# Mutations in a minibinder against a DUF488 family protein

The binder covers a surface of a DUF488 family protein from a Dehalococcoidia bacterium. An exposed, largely hydrophobic helix face forms the middle of this surface, with a proline-rich loop and acidic residues on one side and the target's C-terminal helix on the other.

Target sequence: MTEQSEVHIETGSVYHPPDEPFPRLLVMRRWPRGVAKGAVDQWERDLGPSDELRKAYLAGEVDWPAFASRYRAEMAERLSLVAWAAGMARTTGVTLLCGSHPESECHRSILADLIREYLTAEG

Starting binder sequence, 63 residues: QSFPLDADLKERFLQLMLRQVRLRKKGKKFRGFSEESLEAFRRFAGDATYEEFMKKKKEIEEE

The two are predicted to dock like this:
Amino acid sequence: MTEQSEVHIETGSVYHPPDEPFPRLLVMRRWPRGVAKGAVDQWERDLGPSDELRKAYLAGEVDWPAFASRYRAEMAERLSLVAWAAGMARTTGVTLLCGSHPESECHRSILADLIREYLTAEG
Amino acid sequence: QSFPLDADLKERFLQLMLRQVRLRKKGKKFRGFSEESLEAFRRFAGDATYEEFMKKKKEIEEE
Repeated sequence: MTEQSEVHIETGSVYHPPDEPFPRLLVMRRWPRGVAKGAVDQWERDLGPSDELRKAYLAGEVDWPAFASRYRAEMAERLSLVAWAAGMARTTGVTLLCGSHPESECHRSILADLIREYLTAEG
Repeated sequence: QSFPLDADLKERFLQLMLRQVRLRKKGKKFRGFSEESLEAFRRFAGDATYEEFMKKKKEIEEE
């Protein structure tokens, strides 16, 4: 299995994006304040967590492991979008952008894991 | 047969592939697609989308 060395996924804040030439996917349901249209190549609302899940996390009603589990369940309902992002990671490369949350507490890192899992399962 | 993308997702994929062709033409830090990446694109997006990409790529490179 050699495809992992050819997969290119970067993650970052839309306010502090990585310096890579990959298409920039904004993976949030709502457009973030102060971000110009030109900072994003594609806005993929359905790769962001639902408003319900986001609000529950911000209110402290779910912790991070529960958020991650529920986000994965939401993405299972949108597997075609995950497959599409995986295709990009395998071809153009992809940069996954969302807000200023740390990587360990942002869905962009979970999505990167899902993309890698999809590519491994496909072969 | 790989996972089928619908027509809307294939179109989005095509446009992002062409974005990278334009970046390379402008001398940006995209090195072009490897043979393996083009094969992957054909597998993900299907033959028709792949053929459209190759045609439009050639057109961009010849502008």

At the start, binder helix 1 lays L9, F13, L16 and M17 along the target helix that bears W84, G87, M88 and T91. Binder R12 and R19 form salt bridges with target E44 and D41, respectively, and binder helix 2 passes target R90. Below, target residues are always labelled as such; all others belong to the binder. Every structure and binding outcome described here is a computational prediction, and none comes from an assay.

## 1. L5F, A40S and F44Y

On this prediction, L5F, A40S and F44Y together would make binding stronger than in the starting design. In the N-terminal loop, F5 keeps the leucine's contact with target W84 and also reaches target A83. In helix 2, S40 leaves target R90 to hydrogen-bond with target T91. Y44 gives up target A86, Y118 and L119, lies against target G87 and R90, and hydrogen-bonds to target E122.

The added hydroxyls plausibly suit the polar rim of the site, but the pose also shifts, and no single mutation can be credited. All three are carried forward.

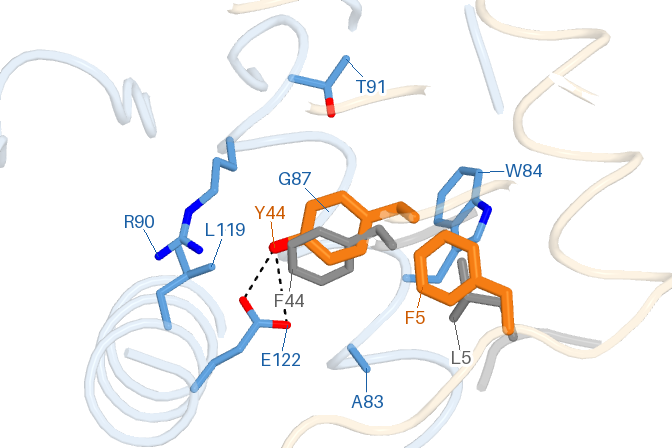
F44Y and L5F near target A83, W84, R90 and E122, with old side chains in gray, new ones in orange and target residues in blue. In every panel, a dashed line is a polar contact in that particular model; the description keeps to bonds found in a majority of the models.

## 2. F5K, R31H and E36K

F5K, R31H and E36K may render the binder far less potent at binding than the best design so far, as modelled. K5 loses the phenyl ring's contacts with target A83 and W84, and nearby F3 lets go of target Y118. Loop residue H31 adds contacts with target H8 and T92, and K36 forms a salt bridge with target E3. These gains apparently cannot offset the lost hydrophobic packing.

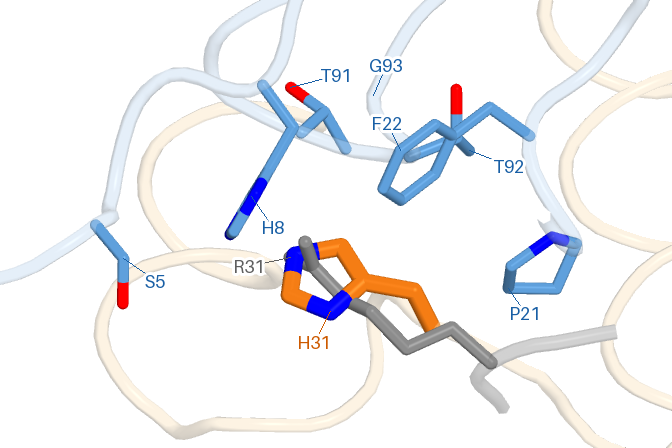
R31H beside target H8, F22 and T92.

## 3. Q20R, S37N and Y44N

With Q20R, S37N and Y44N, affinity is expected to decrease sharply. R20 gains a hydrogen bond to the backbone of target P21, and N37 gains one to target S5. The short N44, however, only grazes the target helix and no longer bonds to target E122. Losing the tyrosine is a likely cause, though it is not tested alone.

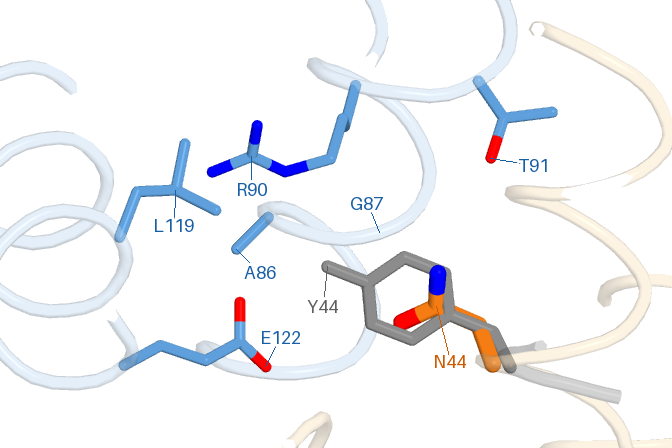
Y44N with target G87, R90, T91 and E122.

## 4. F13K, E36K and S40D

By this calculation, F13K, E36K and S40D would weaken binding. K13 stays against target M88 and T91 but leaves target G87, D40 loses the hydrogen bond to target T91, and K36 finds no lasting partner as the pose shifts. Glycine leaves a flat spot on a helix, which a phenyl ring probably covers better than a flexible, charged lysine.

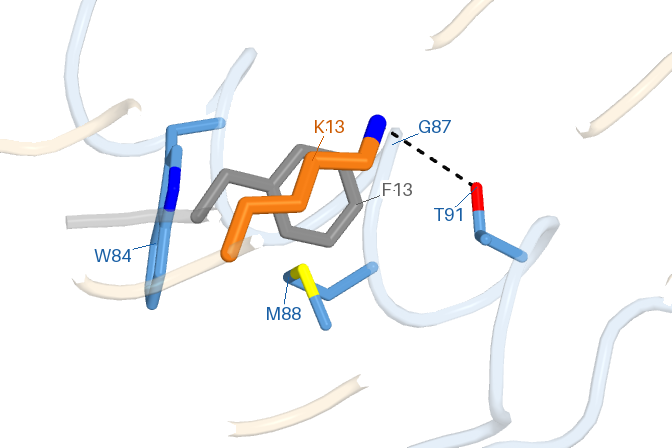
F13K among target W84, G87, M88 and T91.

## 5. Q20I and F30L

Q20I and F30L are predicted to make the binder more potent at binding than the best design so far. I20, in helix 1, retains target P23 and adds target T92. Loop residue L30 settles against target P21, F22 and P23, where phenylalanine only brushed the first of these. Its neighbour R31 gains a backbone-to-backbone hydrogen bond with target P21, although S37 loses its bond to target T91.

Aliphatic side chains seem to fit this nonpolar target loop well, but their separate contributions are unresolved. Both mutations are carried forward.

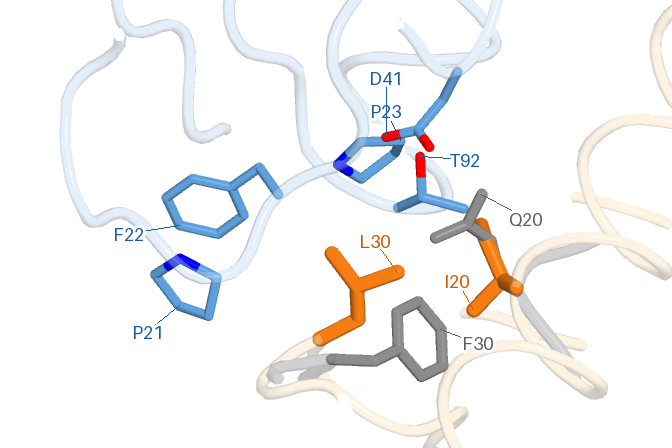
F30L and Q20I near target P21, F22, P23 and T92.

## 6. E36A and E62A

With E36A and E62A, predicted affinity stays about level. A36 rests against target S5, which the glutamate only skimmed, and position 62 in helix 3 has no stable target contact. Neither charge appears important, and neither mutation is kept.

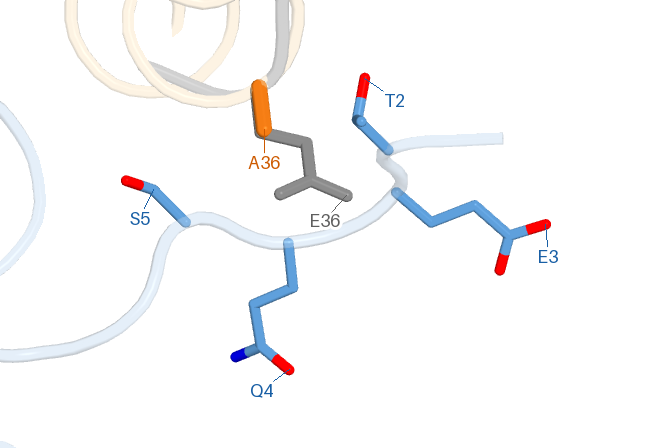
E36A beside target T2, E3, Q4 and S5.

## 7. Q15N and R19K

On this prediction, Q15N and R19K would leave binding much the same. Position 15 does not engage the target in either form. K19 moves its hydrogen bond from the backbone of target V40 to that of target D41 and loses the salt bridge, which suggests that this ion pair is dispensable. The variant is not adopted.

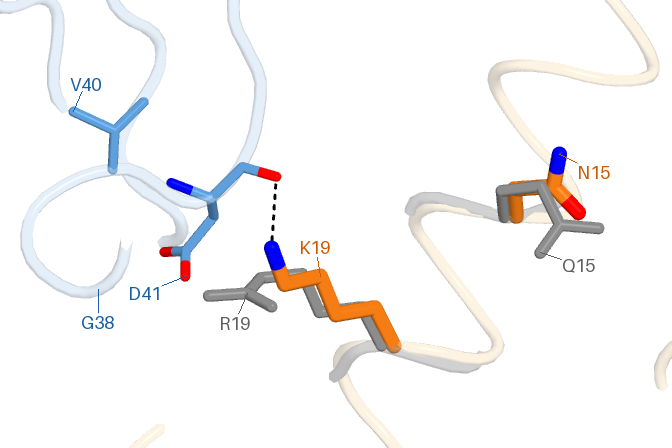
R19K and Q15N with target G38, V40 and D41.

## 8. G32P and E62A

As modelled, G32P and E62A may leave the binder about as potent at binding as the best design so far. Neither position holds a target contact before or after. The loop seems to tolerate proline's restricted backbone without benefiting, and the mutations are set aside.

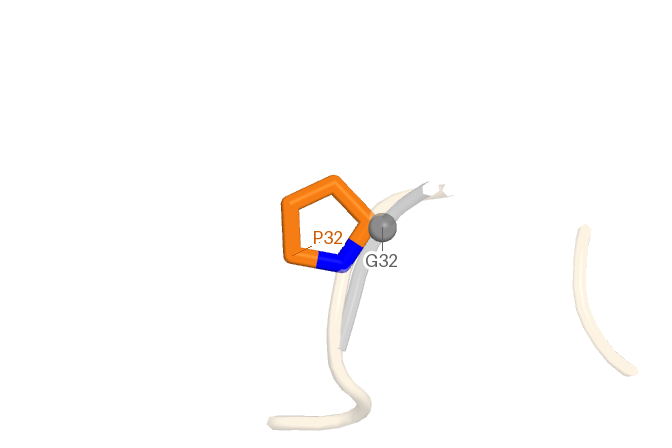
G32P, with no target residue close enough to be drawn.

## 9. P4L and R19K

In the event of P4L and R19K, affinity is expected to stay put. L4, like the proline, has no lasting target partner. K19 again bonds to the backbone of target D41 without a salt bridge, further suggesting that either basic residue serves here. P4 and R19 remain.

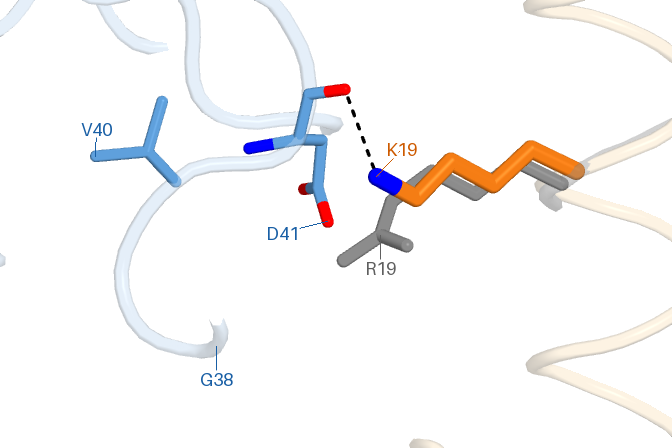
R19K near target G38, V40 and D41.

## 10. P4L and E39R

By this calculation, P4L and E39R would make no real difference to binding. Neither site engages the target, so even a charge reversal in helix 2 seems tolerated. Elsewhere, F3 gains target A83 and R31 loses its hydrogen bond to target H8. Neither mutation is retained.

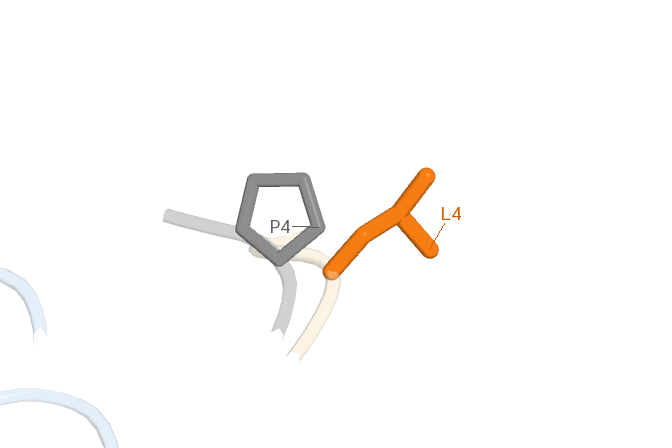
P4L, with no target residue near enough to appear.

## 11. F13V, L30F and S40K

F13V, L30F and S40K are predicted to render the binder far less potent at binding. The variant cannot be placed reliably on the target, so only the former contacts offer clues. Valine may be too small to span target G87, M88 and T91, F30 restores a residue that previously sat loosely, and lysine replaces the serine bonded to target T91.

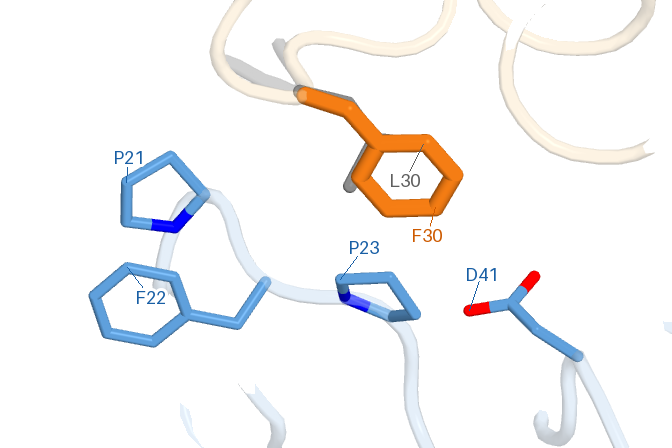
L30F with target P21, F22, P23 and D41.

## 12. L9I and S40L

With L9I and S40L, computed affinity decreases. I9 still meets target S80 and W84 and adds target L81, but the backbone hydrogen bond with target W84 disappears. L40 trades the bond to target T91 for contact with target R90, while F3 and Y44 lose some of their hold on the target's C-terminal helix. Altered branching at 9 or extra bulk at 40 could disturb how the binder sits.

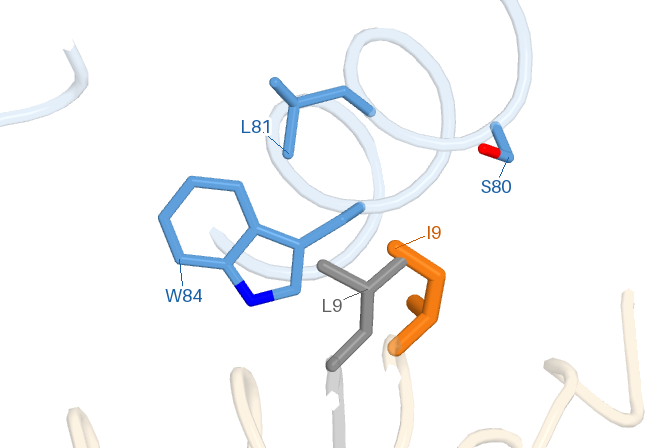
L9I beside target S80, L81 and W84.

## 13. P4L and E35P

On this prediction, P4L and E35P would leave binding essentially unchanged. Both positions lie outside the interface, and proline may be tolerated at 35 because it falls near the start of helix 2. F3 slips from target L79 and L16 from target W84 at no evident cost. The variant is not carried forward.

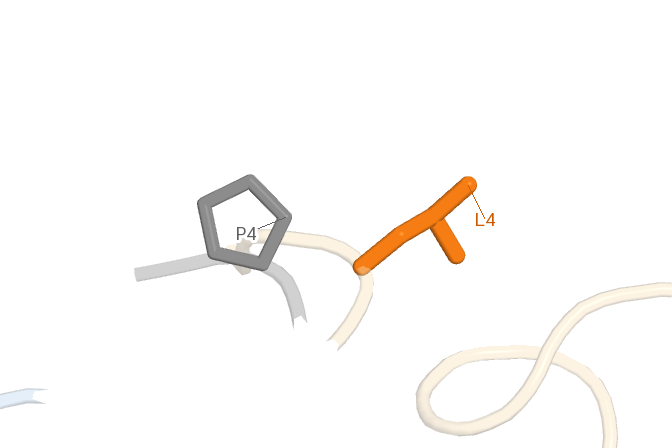
P4L, with no target residue within drawing range.

## 14. E39R and R43Y

As modelled, E39R and R43Y may make the binder less potent at binding than the best design so far. R39 stays off the target. Y43 removes a positive charge close to target R90, which might seem helpful, yet it only grazes target E122, and L30 loses target F22 and P23. Since E39R is tolerated in variant 10, R43Y is the likelier cause, although the local contacts do not explain why.

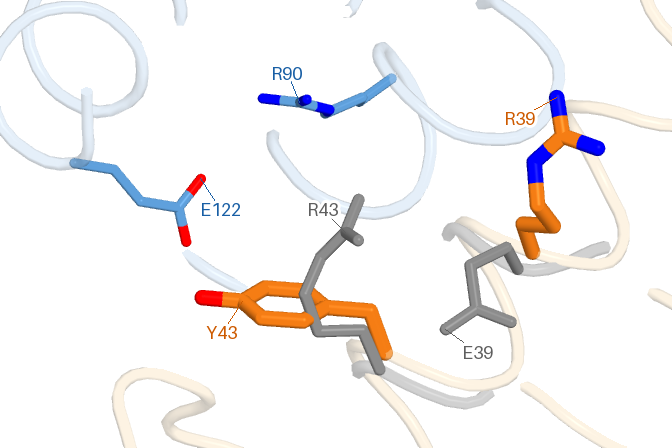
R43Y and E39R with target R90 and E122.

## 15. F3Y, F5V and L23G

With F3Y, F5V and L23G, affinity is expected to fall. Y3 touches target A83 and Y118 but loses target L79 and the backbone hydrogen bond to target Y118. V5 no longer reaches target A83 or W84, echoing K5 in variant 2 and suggesting that size matters here. G23 gives up only a marginal contact with target D41, though glycine may also destabilize helix 1.

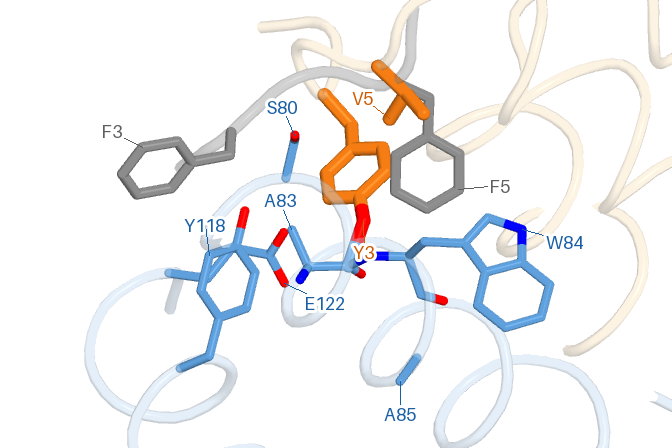
F3Y and F5V near target A83, W84 and Y118, with the old binder laid onto the new pose.

## 16. F13V, S37P and Y44L

By this calculation, F13V, S37P and Y44L would make binding much weaker. No trustworthy bound arrangement emerges. The variant removes the aromatic rings that cover target G87, including the tyrosine bonded to target E122, and puts a proline into helix 2. Any of these could contribute; F13V is also present in variant 11, which fares similarly.

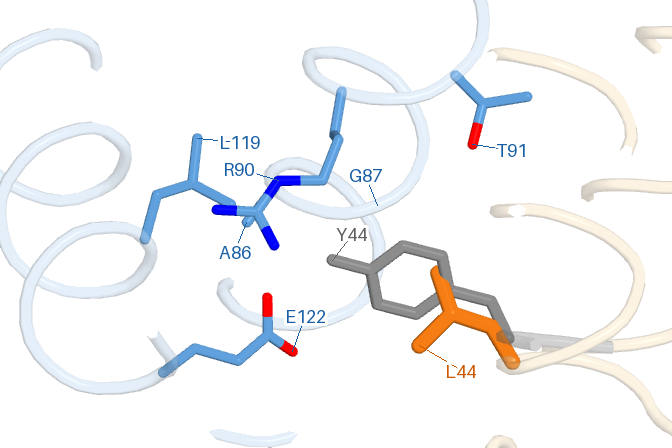
Y44L near target G87, R90 and E122, with the variant laid onto the earlier design's pose.

## 17. L9F and S40A

L9F and S40A are predicted to leave the binder far less potent at binding. F9 preserves the leucine's contacts and adds target L81, whereas A40 lacks the hydroxyl that bonded to target T91. M17 also loses target T91, and F3 and L30 lose target L79 and P21, respectively. The missing hydroxyl or the larger ring may unsettle the fit, but the contacts do not fully explain so large a drop.

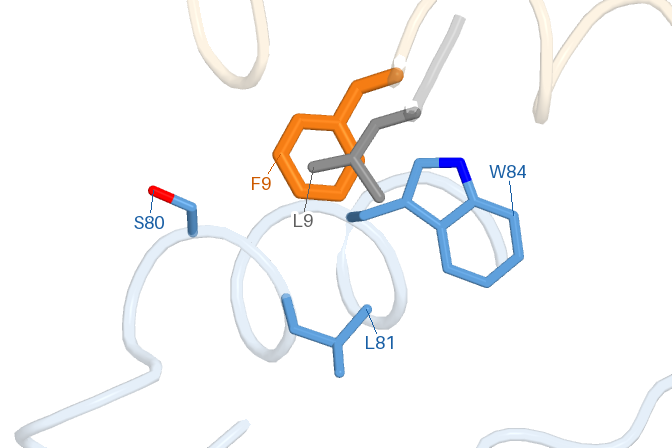
L9F beside target S80, L81 and W84.

## 18. L30M and E36A

With L30M and E36A, computed affinity holds about steady. M30 keeps target F22 and P23 while losing target P21, and A36 lies against target E3 and S5. Methionine appears to be an adequate nonpolar substitute for leucine, but neither mutation is kept.

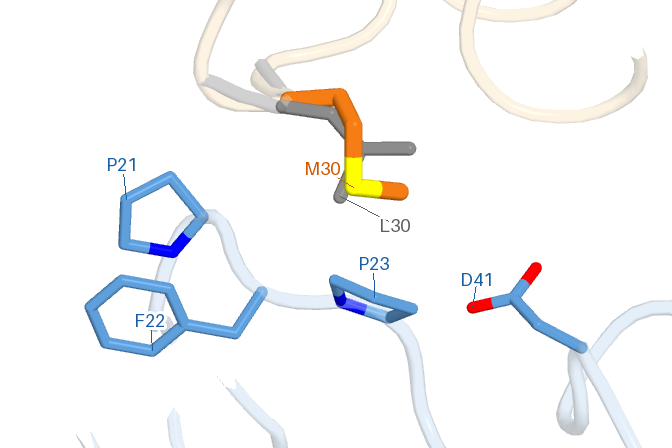
L30M with target P21, F22 and P23.

## 19. R19K, S40A and Y44F

On this prediction, R19K, S40A and Y44F would make binding weaker. K19 retains the salt bridge with target D41. A40 and F44 still touch the target helix, but their hydrogen bonds to target T91 and E122 are gone, as is the backbone bond between F3 and target Y118. Because R19K is tolerated in variants 7 and 9, the loss of one or both hydroxyls is the probable cause.

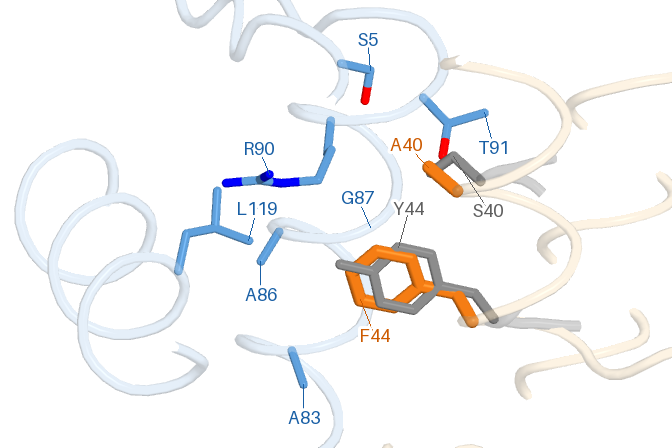
Y44F and S40A near target G87, R90 and T91.

## The best design and what the target favors

Variant 5 is the best design overall. It carries L5F, Q20I, F30L, A40S and F44Y, has a confidently modelled interface, and is predicted to bind more strongly than the starting design.

Final binder sequence: QSFPFDADLKERFLQLMLRIVRLRKKGKKLRGFSEESLESFRRYAGDATYEEFMKKKKEIEEE

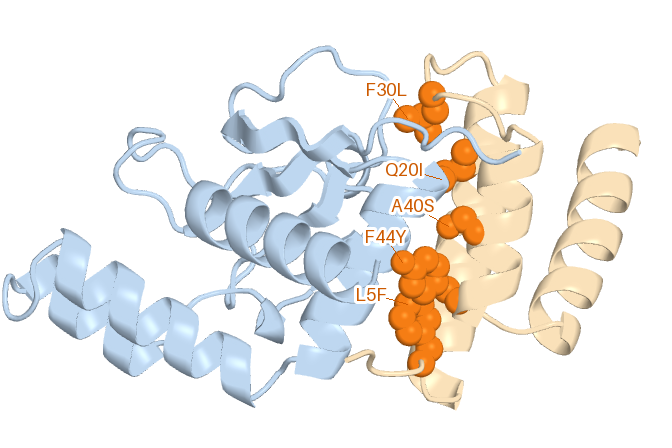
The whole final complex, with the target in pale blue, the binder in pale orange and side chains that differ from the start as orange spheres.

The predictions favor a hydrophobic centre, with F5, L9 and L16 around target W84 and an aromatic F13 over target G87, M88 and T91. On one flank, they favor isoleucine at 20 and leucine or methionine at 30 against the target's proline-rich loop. On the other, F3 meets target Y118, a small hydroxyl-bearing S40 bonds to target T91, and Y44 offers both a ring for packing and a hydroxyl for target E122. Basic residues face the acidic edge, with R12 at target E44 and either arginine or lysine at 19 near target D41.

Because every variant combines mutations, these preferences are inferences. The predictions argue against smaller or charged residues at 5 and 13, reshaping L9, and replacing S40 or Y44. They also disfavor tyrosine at 43, despite the like charge it removes. The changes tried at peripheral positions such as 4, 32, 35 and 62 offer no predicted gain, and new polar contacts at the rim do not appear to make up for lost aromatic packing.